# Fitting a nanobody to a glycine betaine transporter protein

Exposed isoleucines, polar amides and an aspartate lying near an arginine pose a mixed chemical problem: a binder must cover hydrocarbon while satisfying the hydrogen bonds and charges beside it. This site belonged to an ABC-type glycine betaine transport system substrate-binding domain-containing protein from Enterobacterales.

Target sequence: MRLTSRLLGLLSATLLFTASVHAAPLILATKSFTEQHILSALTVQYLQKKGFQVQPQTNIATVISRNAMINKQVDMTWEYTGTSLIIFNHIKERMTPEQSYETVKRLDAKHGLVWLKPADMNNTYAFAMQRKRAEDEHINTMTF

Starting nanobody: EVQLVESGGGLVQAGGSLRLSCVASGIITSNNVMAWYRQPPGNERDWVATIMNGLTEYADSVKGRFTVSRDNAKNTLYLQMNSLEPEDTATYYCWDFKRRIWGQGTLVTVSS

The two are predicted to dock like this:
């Protein structure tokens, strides 16, 4: 009459939580000029503090960067709203910077791209992301 | 696990030519963005060339001397390097944007 010998099959309370594998690095397409390098460095620092891994890929021209984002080979970039408005969306009408940003944001959403604008930046230059990646990583604002 | 393997590096005299290969262990397609980078001794990795759907782009320092191409039937990216100069001395890496992987590199040394 000993009830205690059947409980030695204790828990290898093991492996309860495999260490979370970090998400694949965010690929940031960076153009070659000085402003892009500065914005890239700020973006990397900002997102790394938030726990993301960011890999900048330098000297990616506008057309290849755009197509690479649409087909999920690049996740994000800093871009002029006028480039997307005129070159990619073929809008020839003159617009204010605010109108250009809102128009580009709406039109590029049809291609699976999202535009984010830091609160203190003008509307001529903004951050664009591949939408699925932004949703998966819960990136919906940029504040420096 | 997909890998990229560069080959074709070596020692060459200035004015000479080399052709680098980057063989992918998986299928590459025309819309797969691929690139060549190089790392000179003691320096950061510099962009060389990019290819997608027949569109090619080159760094100013190599334009007119280097040609990037691909053979999708062989899963291979190429870099034809002509009129080599001592400043082209570097380890050359291929990059696959779709798979987000680097190759191991191949060393090119250009002697004067």
């Amino acid at each position: 009459m000993r009830l205690t010998s059947r409980l030695l099959g204790l828990l290898s309370a093991t492996l309860l939580f495999t260490a979370s594998v970090h998400a694949a690095p965010l690929i940031l397409a960076t153009k070659s000029f000085t402003e892009q390098h500065i914005l890239s460095a700020l973006t990397v620092q900002y997102l790394q503090k938030k726990g993301f891994q960011v890999q900048p890929q330098t000297n990616i021209a506008t057309v290849i960067s755009r197509n690479a984002m649409i087909n999920k080979q690049v996740d994000m970039t800093w871009e002029y709203t006028g480039t997307s408005l005129i070159i990619f969306n073929h809008i020839k009408e003159r617009m204010t910077p605010e109108q250009s940003y809102e128009t580009v944001k709406r039109l590029d959403a049809k291609h699976g791209l999202v535009w984010l604008k830091p609160a203190d930046m003008n509307n001529t230059y903004a951050f664009a992301m591949q939408r699925k990646r932004a949703e998966d990583e819960h990136i919906n604002t940029m504040t420096f | 696990e997909v890998q990229l393997v560069e080959s074709g590096g070596g020692l060459v005299q200035a004015g000479g030519s080399l052709r680098l290969s980057c063989v992918a262990s998986g299928i590459i397609t025309s819309n797969n963005v691929m690139a060549w980078y190089r790392q000179p001794p003691g320096n950061e990795r510099d962009w060389v060339a990019t290819i997608m759907n027949g569109l090619t782009e080159y760094a100013d320092s190599v334009k007119g001397r280097f040609t990037v191409s691909r053979d999708n039937a062989k899963n291979t990216l190429y870099l034809q390097m002509n009129s080599l100069e001592p400043e082209d001395t570097a380890t050359y890496y291929c990059w696959d944007f779709k798979r987000r992987i680097w190759g191991q590199g191949t060393l090119v040394t250009v002697s004067s």

Every structure and binding effect described here was computed rather than measured. Numbering runs sequentially along each chain, not by an antibody scheme.

Initially, the binder's CDR1 loop met target Gln73, CDR2 covered the helix bearing target Ile64, and CDR3 reached target Ile27, Gln57 and Asp75. Each step modified the working design, meaning the best one so far.

## Step 1: p.Val33Gln/p.Leu55Phe/p.Trp95His/p.Arg100Tyr

These substitutions appeared to leave predicted affinity far lower. Binder Val33 had rested against target Ile64 and Gln73, while binder Trp95 and Arg100 shared target Ile27. The variant could not be placed reliably, and no single substitution could be blamed.

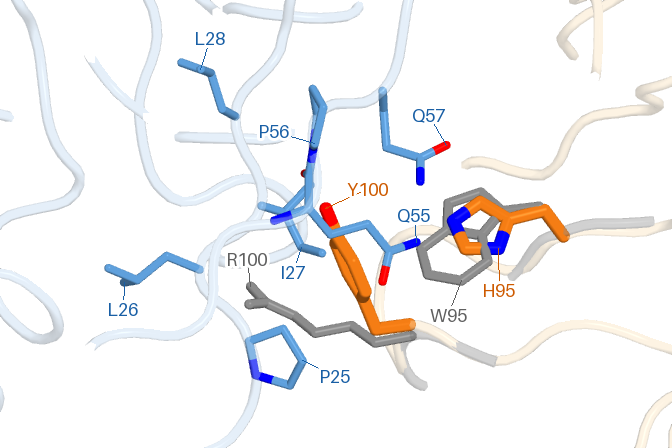
Binder p.Arg100Tyr/p.Trp95His overlaid on the earlier pose, with old side chains gray, new ones orange, and target residues, including Ile27, Gln55 and Gln57, blue. Throughout, dashed lines are the polar contacts of just the one model drawn; the discussion ignores those that don't recur across predictions.

## Step 2: p.Arg100Gly

For p.Arg100Gly, the computed verdict was a large loss. This CDR3 arginine had formed a salt bridge with target Asp75 and hydrogen bonds to the backbone of target Pro25 and Lys72. Glycine has no side chain to do either, which may explain why no dependable pose emerged.

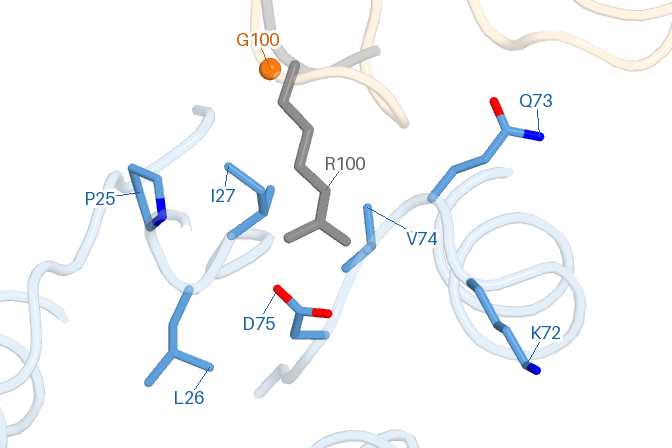
Binder p.Arg100Gly overlaid on the earlier pose, near target Pro25, Lys72 and Asp75.

## Step 3: p.Thr50Ala/p.Met52Leu/p.Leu55Asp/p.Phe97Arg

Relative to the working design, this variant was predicted to bind far worse. Binder Thr50 and Met52 had covered target Ile64, and binder Phe97 had met target Gln57, Ile60 and Val74. Introducing charges near hydrophobic surfaces was plausibly costly, though the new arrangement remained uncertain.

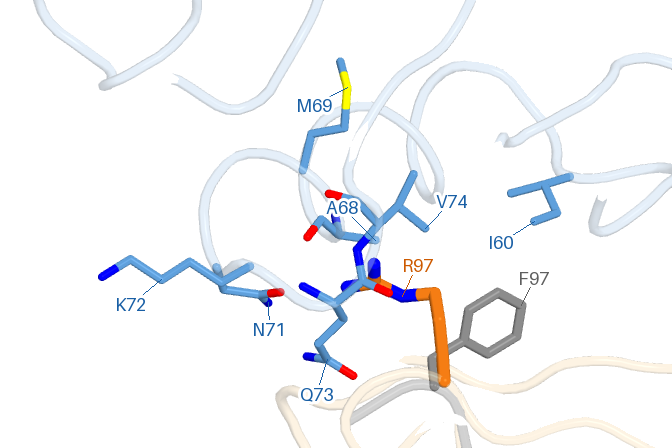
Binder p.Phe97Arg overlaid on the earlier pose, near target Ile60, Gln73 and Val74.

## Step 4: p.Asn32Ser/p.Glu57Gly/p.Phe97Lys/p.Arg100Leu

As modelled, this variant engaged the target much less strongly than the working design did. It removed the binder's Glu57 side chain, which had hydrogen-bonded to the backbone of target Ala61, along with the Phe97 ring and Arg100 charge. No trustworthy pose remained to separate their effects.

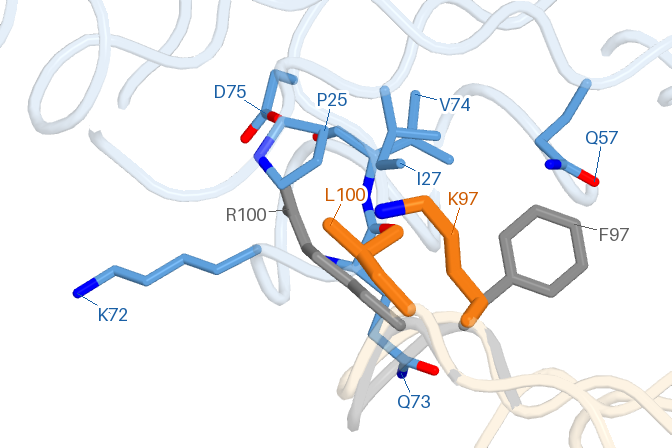
Binder p.Phe97Lys/p.Arg100Leu overlaid on the earlier pose, near target Ile27, Gln57 and Asp75.

## Step 5: p.Arg100Phe

In the prediction, p.Arg100Phe rendered the binder less sticky. Phenylalanine cannot form a salt bridge with target Asp75. The penalty was smaller than with glycine, perhaps because a ring could still cover target Ile27, but the pose was too uncertain to tell.

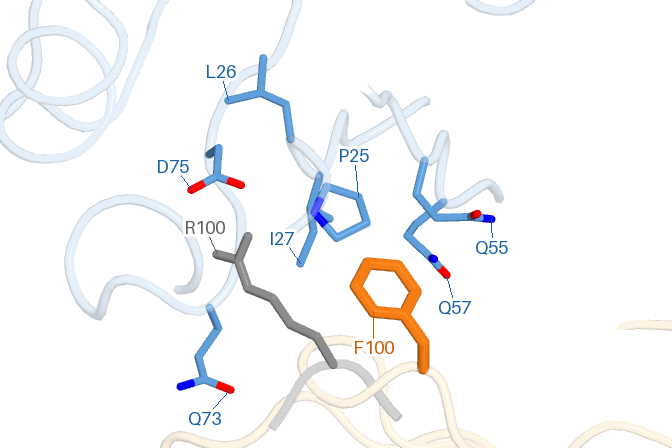
Binder p.Arg100Phe with target Pro25, Ile27 and Asp75.

## Step 6: p.Asn32His/p.Met52Ile

This pair seemed to lower the computed affinity. Binder Asn32 had only grazed target Gln73, whereas binder Met52 lay against target Ile64 and Asn67. Branched isoleucine may follow that helix less easily than flexible methionine, although the substitution was neither isolated nor reliably placed.

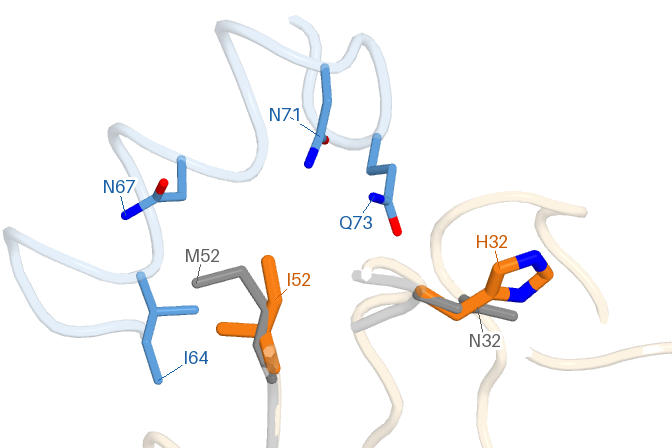
Binder p.Met52Ile/p.Asn32His with target Ile64, Asn67 and Gln73.

## Step 7: p.Val33Met/p.Leu55Ile/p.Phe97Leu/p.Arg100Thr

The predicted verdict on this combination was a heavy loss. No clear pose emerged. Threonine lacks the reach and charge that had linked binder Arg100 to target Asp75, a likely contributor given the earlier single substitutions.

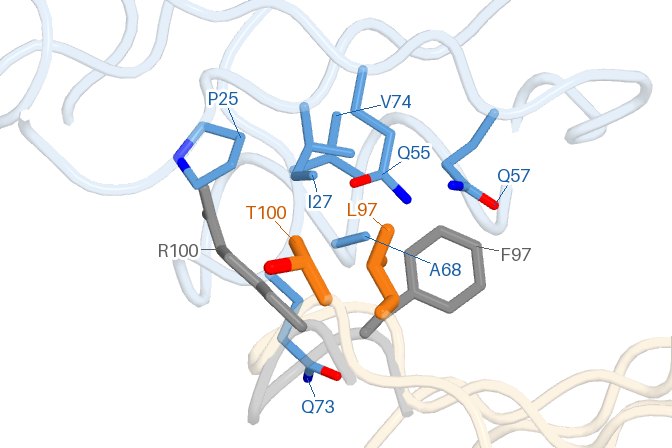
Binder p.Phe97Leu/p.Arg100Thr overlaid on the earlier pose, near target Ile27, Gln57 and Val74.

## Step 8: p.Trp95Phe/p.Phe97Ile

Compared with the working design, this variant was expected to bind far better, and it was carried forward. Binder Trp95 had covered target Ile27, Gln55 and Gln57; its replacement merely brushed the last. Binder Ile97 kept target Gln57 and Ile60 but released Val74.

Elsewhere, binder Asn32 gained a hydrogen bond to target Gln73, and binder Asn31 and Met52 reached target Asn71 and Ala68, respectively. Some contacts disappeared, including binder Arg100's hydrogen bond to target Pro25. Smaller CDR3 side chains may have let the neighbouring loops settle differently.

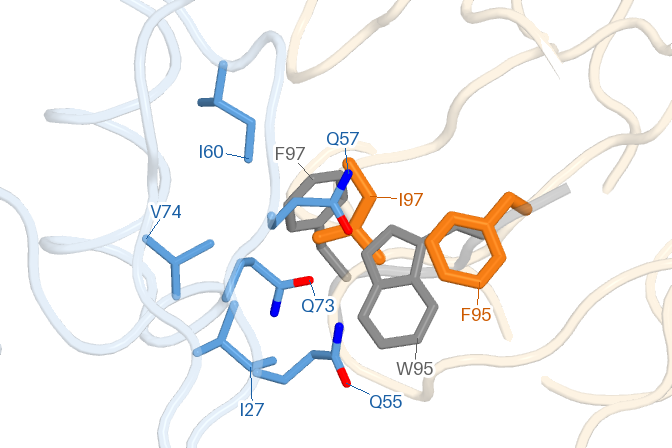
Binder p.Phe97Ile/p.Trp95Phe with target Ile27, Gln57 and Ile60.

## Step 9: p.Glu57Trp

The p.Glu57Trp variant was predicted to engage the target far less strongly than the new working design. Binder Glu57 had lain against target Ala61 and Ile64, hydrogen-bonding to the former's backbone. A bulky indole cannot accept that bond and might crowd the site; its placement was unresolved.

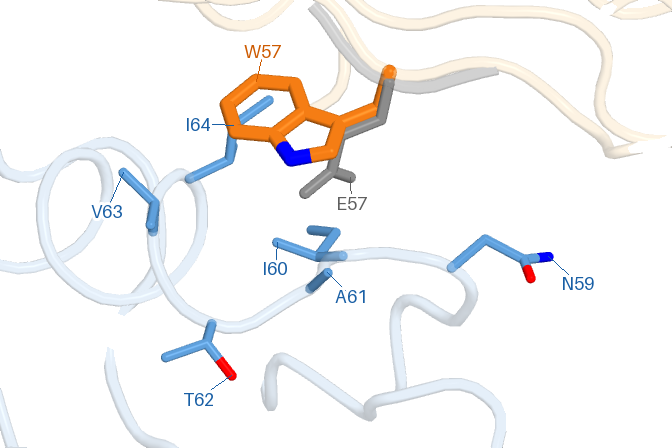
Binder p.Glu57Trp overlaid on the earlier pose, near target Ala61 and Ile64.

## Step 10: p.Lys98Arg

The p.Lys98Arg substitution made the modelled binder stickier and joined the working design. Lysine had hydrogen-bonded to the backbone of target Lys72 and leaned on target Gln73. Arginine kept both, adding a salt bridge with target Asp75, a hydrogen bond to target Pro25's backbone and contact with target Ile27. Its broad guanidinium donates hydrogen bonds in several directions, which apparently outweighed the like charge of nearby target Arg133.

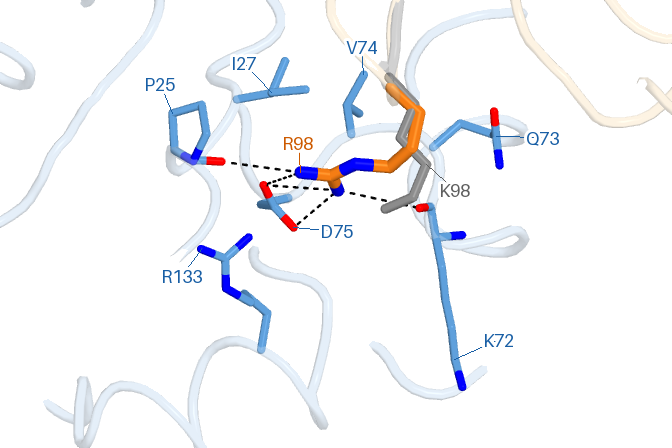
Binder p.Lys98Arg with target Pro25, Lys72, Asp75 and Arg133.

## Step 11: p.Leu55Phe/p.Glu57Val/p.Phe95Tyr/p.Arg100Lys

These substitutions appeared to reduce predicted affinity sharply. Binder Leu55 had covered target Val63 and Ile64, while binder Arg100 by now hydrogen-bonded to target Gln57. Valine could not preserve binder Glu57's hydrogen bond, but without a credible pose the cause stayed open.

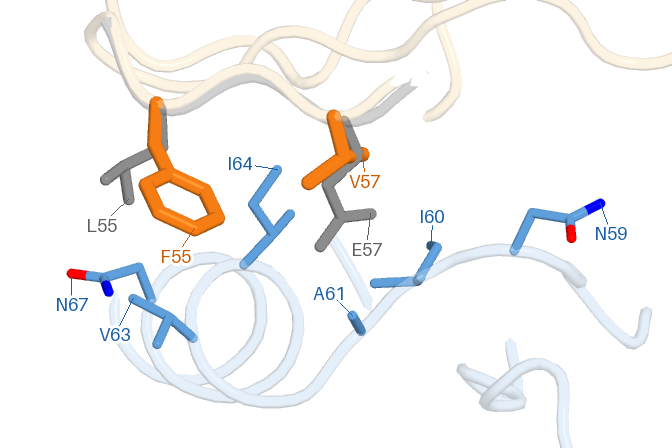
Binder p.Leu55Phe/p.Glu57Val overlaid on the earlier pose, near target Ala61, Val63 and Ile64.

## Step 12: p.Arg98Ser

For p.Arg98Ser, the computation returned a large loss. Short, neutral serine presumably could not span the target's Lys72 backbone and Asp75 as arginine had, and the binder found no convincing position.

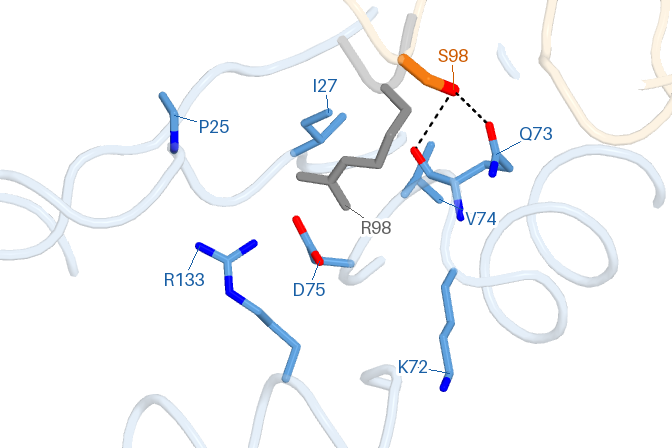
Binder p.Arg98Ser with target Lys72, Asp75 and Arg133.

## Step 13: p.Asn31Thr/p.Met52Ile/p.Leu55Tyr/p.Arg98Thr

Against the working design, this variant was predicted to bind much worse. Binder Asn31, Met52 and Leu55 had lined the target helix from Val63 to Asn71. The new geometry was unreliable, and losing binder Arg98's salt bridge might alone have sufficed.

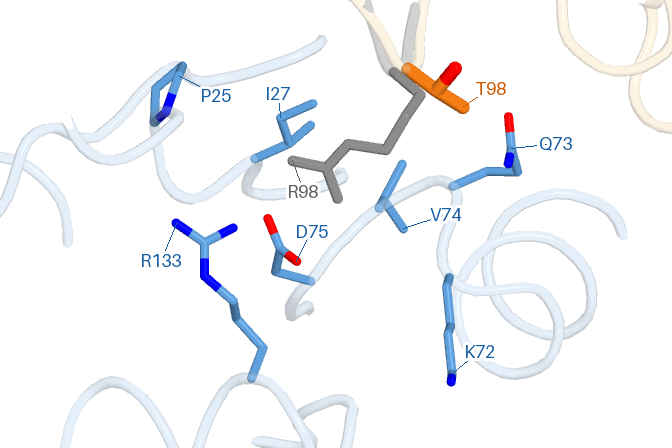
Binder p.Arg98Thr overlaid on the earlier pose, near target Lys72 and Asp75.

## Step 14: p.Thr29Ser/p.Asn32Thr/p.Val33Leu/p.Glu57Asp

As computed, this variant engaged the target more strongly than the working design, and replaced it. Binder position 29 made no steady contact before or after, and binder Leu33 preserved valine's backbone hydrogen bond and packing with target Gln73. Binder positions 32 and 57 lost their hydrogen bonds to target Gln73 and Ala61, while binder Leu55 newly reached target Asn67. These contacts did not readily explain the gain.

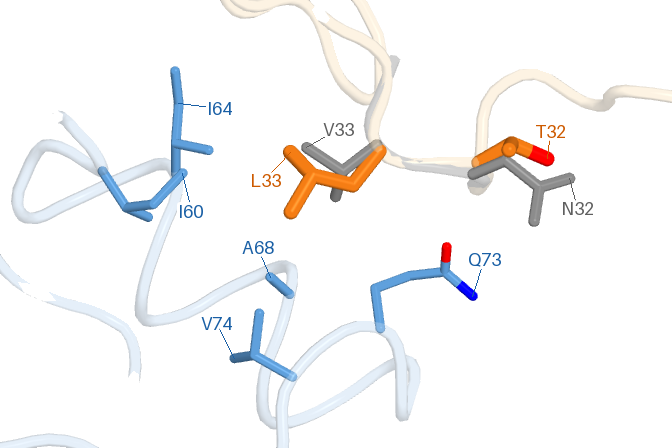
Binder p.Val33Leu/p.Asn32Thr with target Ile60, Ile64 and Gln73.

## Step 15: p.Asn31Pro/p.Leu55Phe/p.Asp57Phe/p.Ile97Val

This set left the binder far less sticky in the prediction. Binder Asn31 had touched target Asn71, and binder Leu55 had fitted against target Val63, Ile64 and Asn67. Proline might have distorted CDR1, or the rings crowded CDR2, but no firm pose supported either explanation.

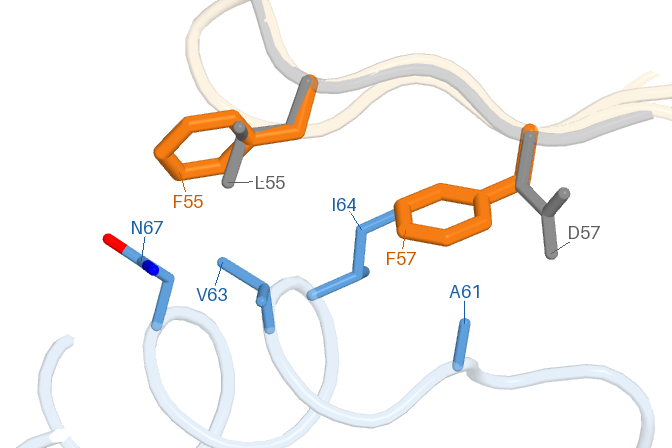
Binder p.Leu55Phe/p.Asp57Phe overlaid on the earlier pose, near target Val63, Ile64 and Asn67.

## Step 16: p.Thr32Glu/p.Ile97His/p.Arg98Trp/p.Arg100Tyr

Together, these substitutions seemed to leave modelled affinity far lower. Binder Glu32 settled against target Gln73, and binder His97 gained hydrogen bonds to target Gln57, but binder positions 37 and 100 lost theirs to that residue. Binder Trp98 covered target Ile27 and Gln73 while forfeiting the bonds to target Lys72 and Asp75. The new contacts apparently could not replace the arginines' polar interactions.

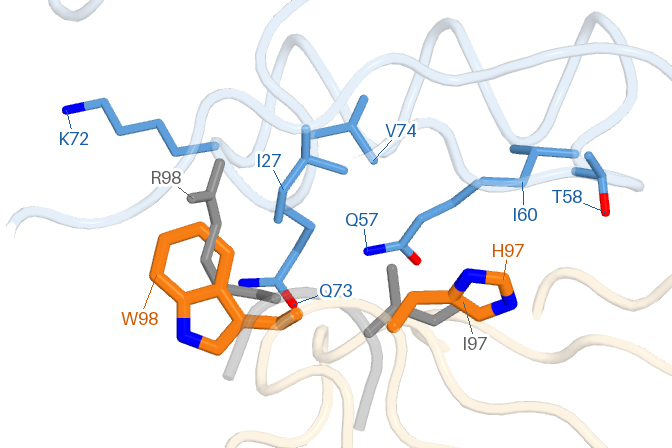
Binder p.Arg98Trp/p.Ile97His with target Ile27, Gln57 and Gln73.

## The resulting design

The best predicted design came from step 14 and far outranked the start, with a confidently modelled interface. It carried p.Thr29Ser/p.Asn32Thr/p.Val33Leu/p.Glu57Asp/p.Trp95Phe/p.Phe97Ile/p.Lys98Arg.

Final sequence: EVQLVESGGGLVQAGGSLRLSCVASGIISSNTLMAWYRQPPGNERDWVATIMNGLTDYADSVKGRFTVSRDNAKNTLYLQMNSLEPEDTATYYCFDIRRRIWGQGTLVTVSS

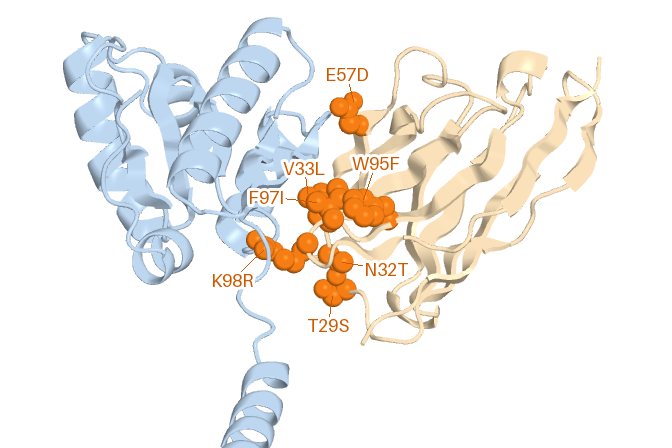
The final complex, with the target pale blue, the binder pale orange and substituted side chains as orange spheres.

## What the target asked of a binder

The predictions most clearly favored arginine at binder position 98, pairing with target Asp75 and the Lys72 backbone. They also favored keeping binder Arg100, which finally lay against target Ile27 and Gln55 and, like framework Tyr37, hydrogen-bonded to target Gln57. At binder positions 95 and 97, the smaller hydrophobic pair of phenylalanine and isoleucine was preferred.

Binder Thr50, Met52 and Leu55 covered the target helix with uncharged, nonaromatic side chains, framework Trp47 met target Asn59, and binder Leu33 held target Gln73 through a backbone hydrogen bond. Every working design kept an acidic residue at position 57.

Single substitutions argued against glycine or phenylalanine at binder position 100, serine at 98 and tryptophan at 57. Positive charge at 97 and aromatic rings at 55 also accompanied predicted losses, but only in combinations, making those warnings less certain.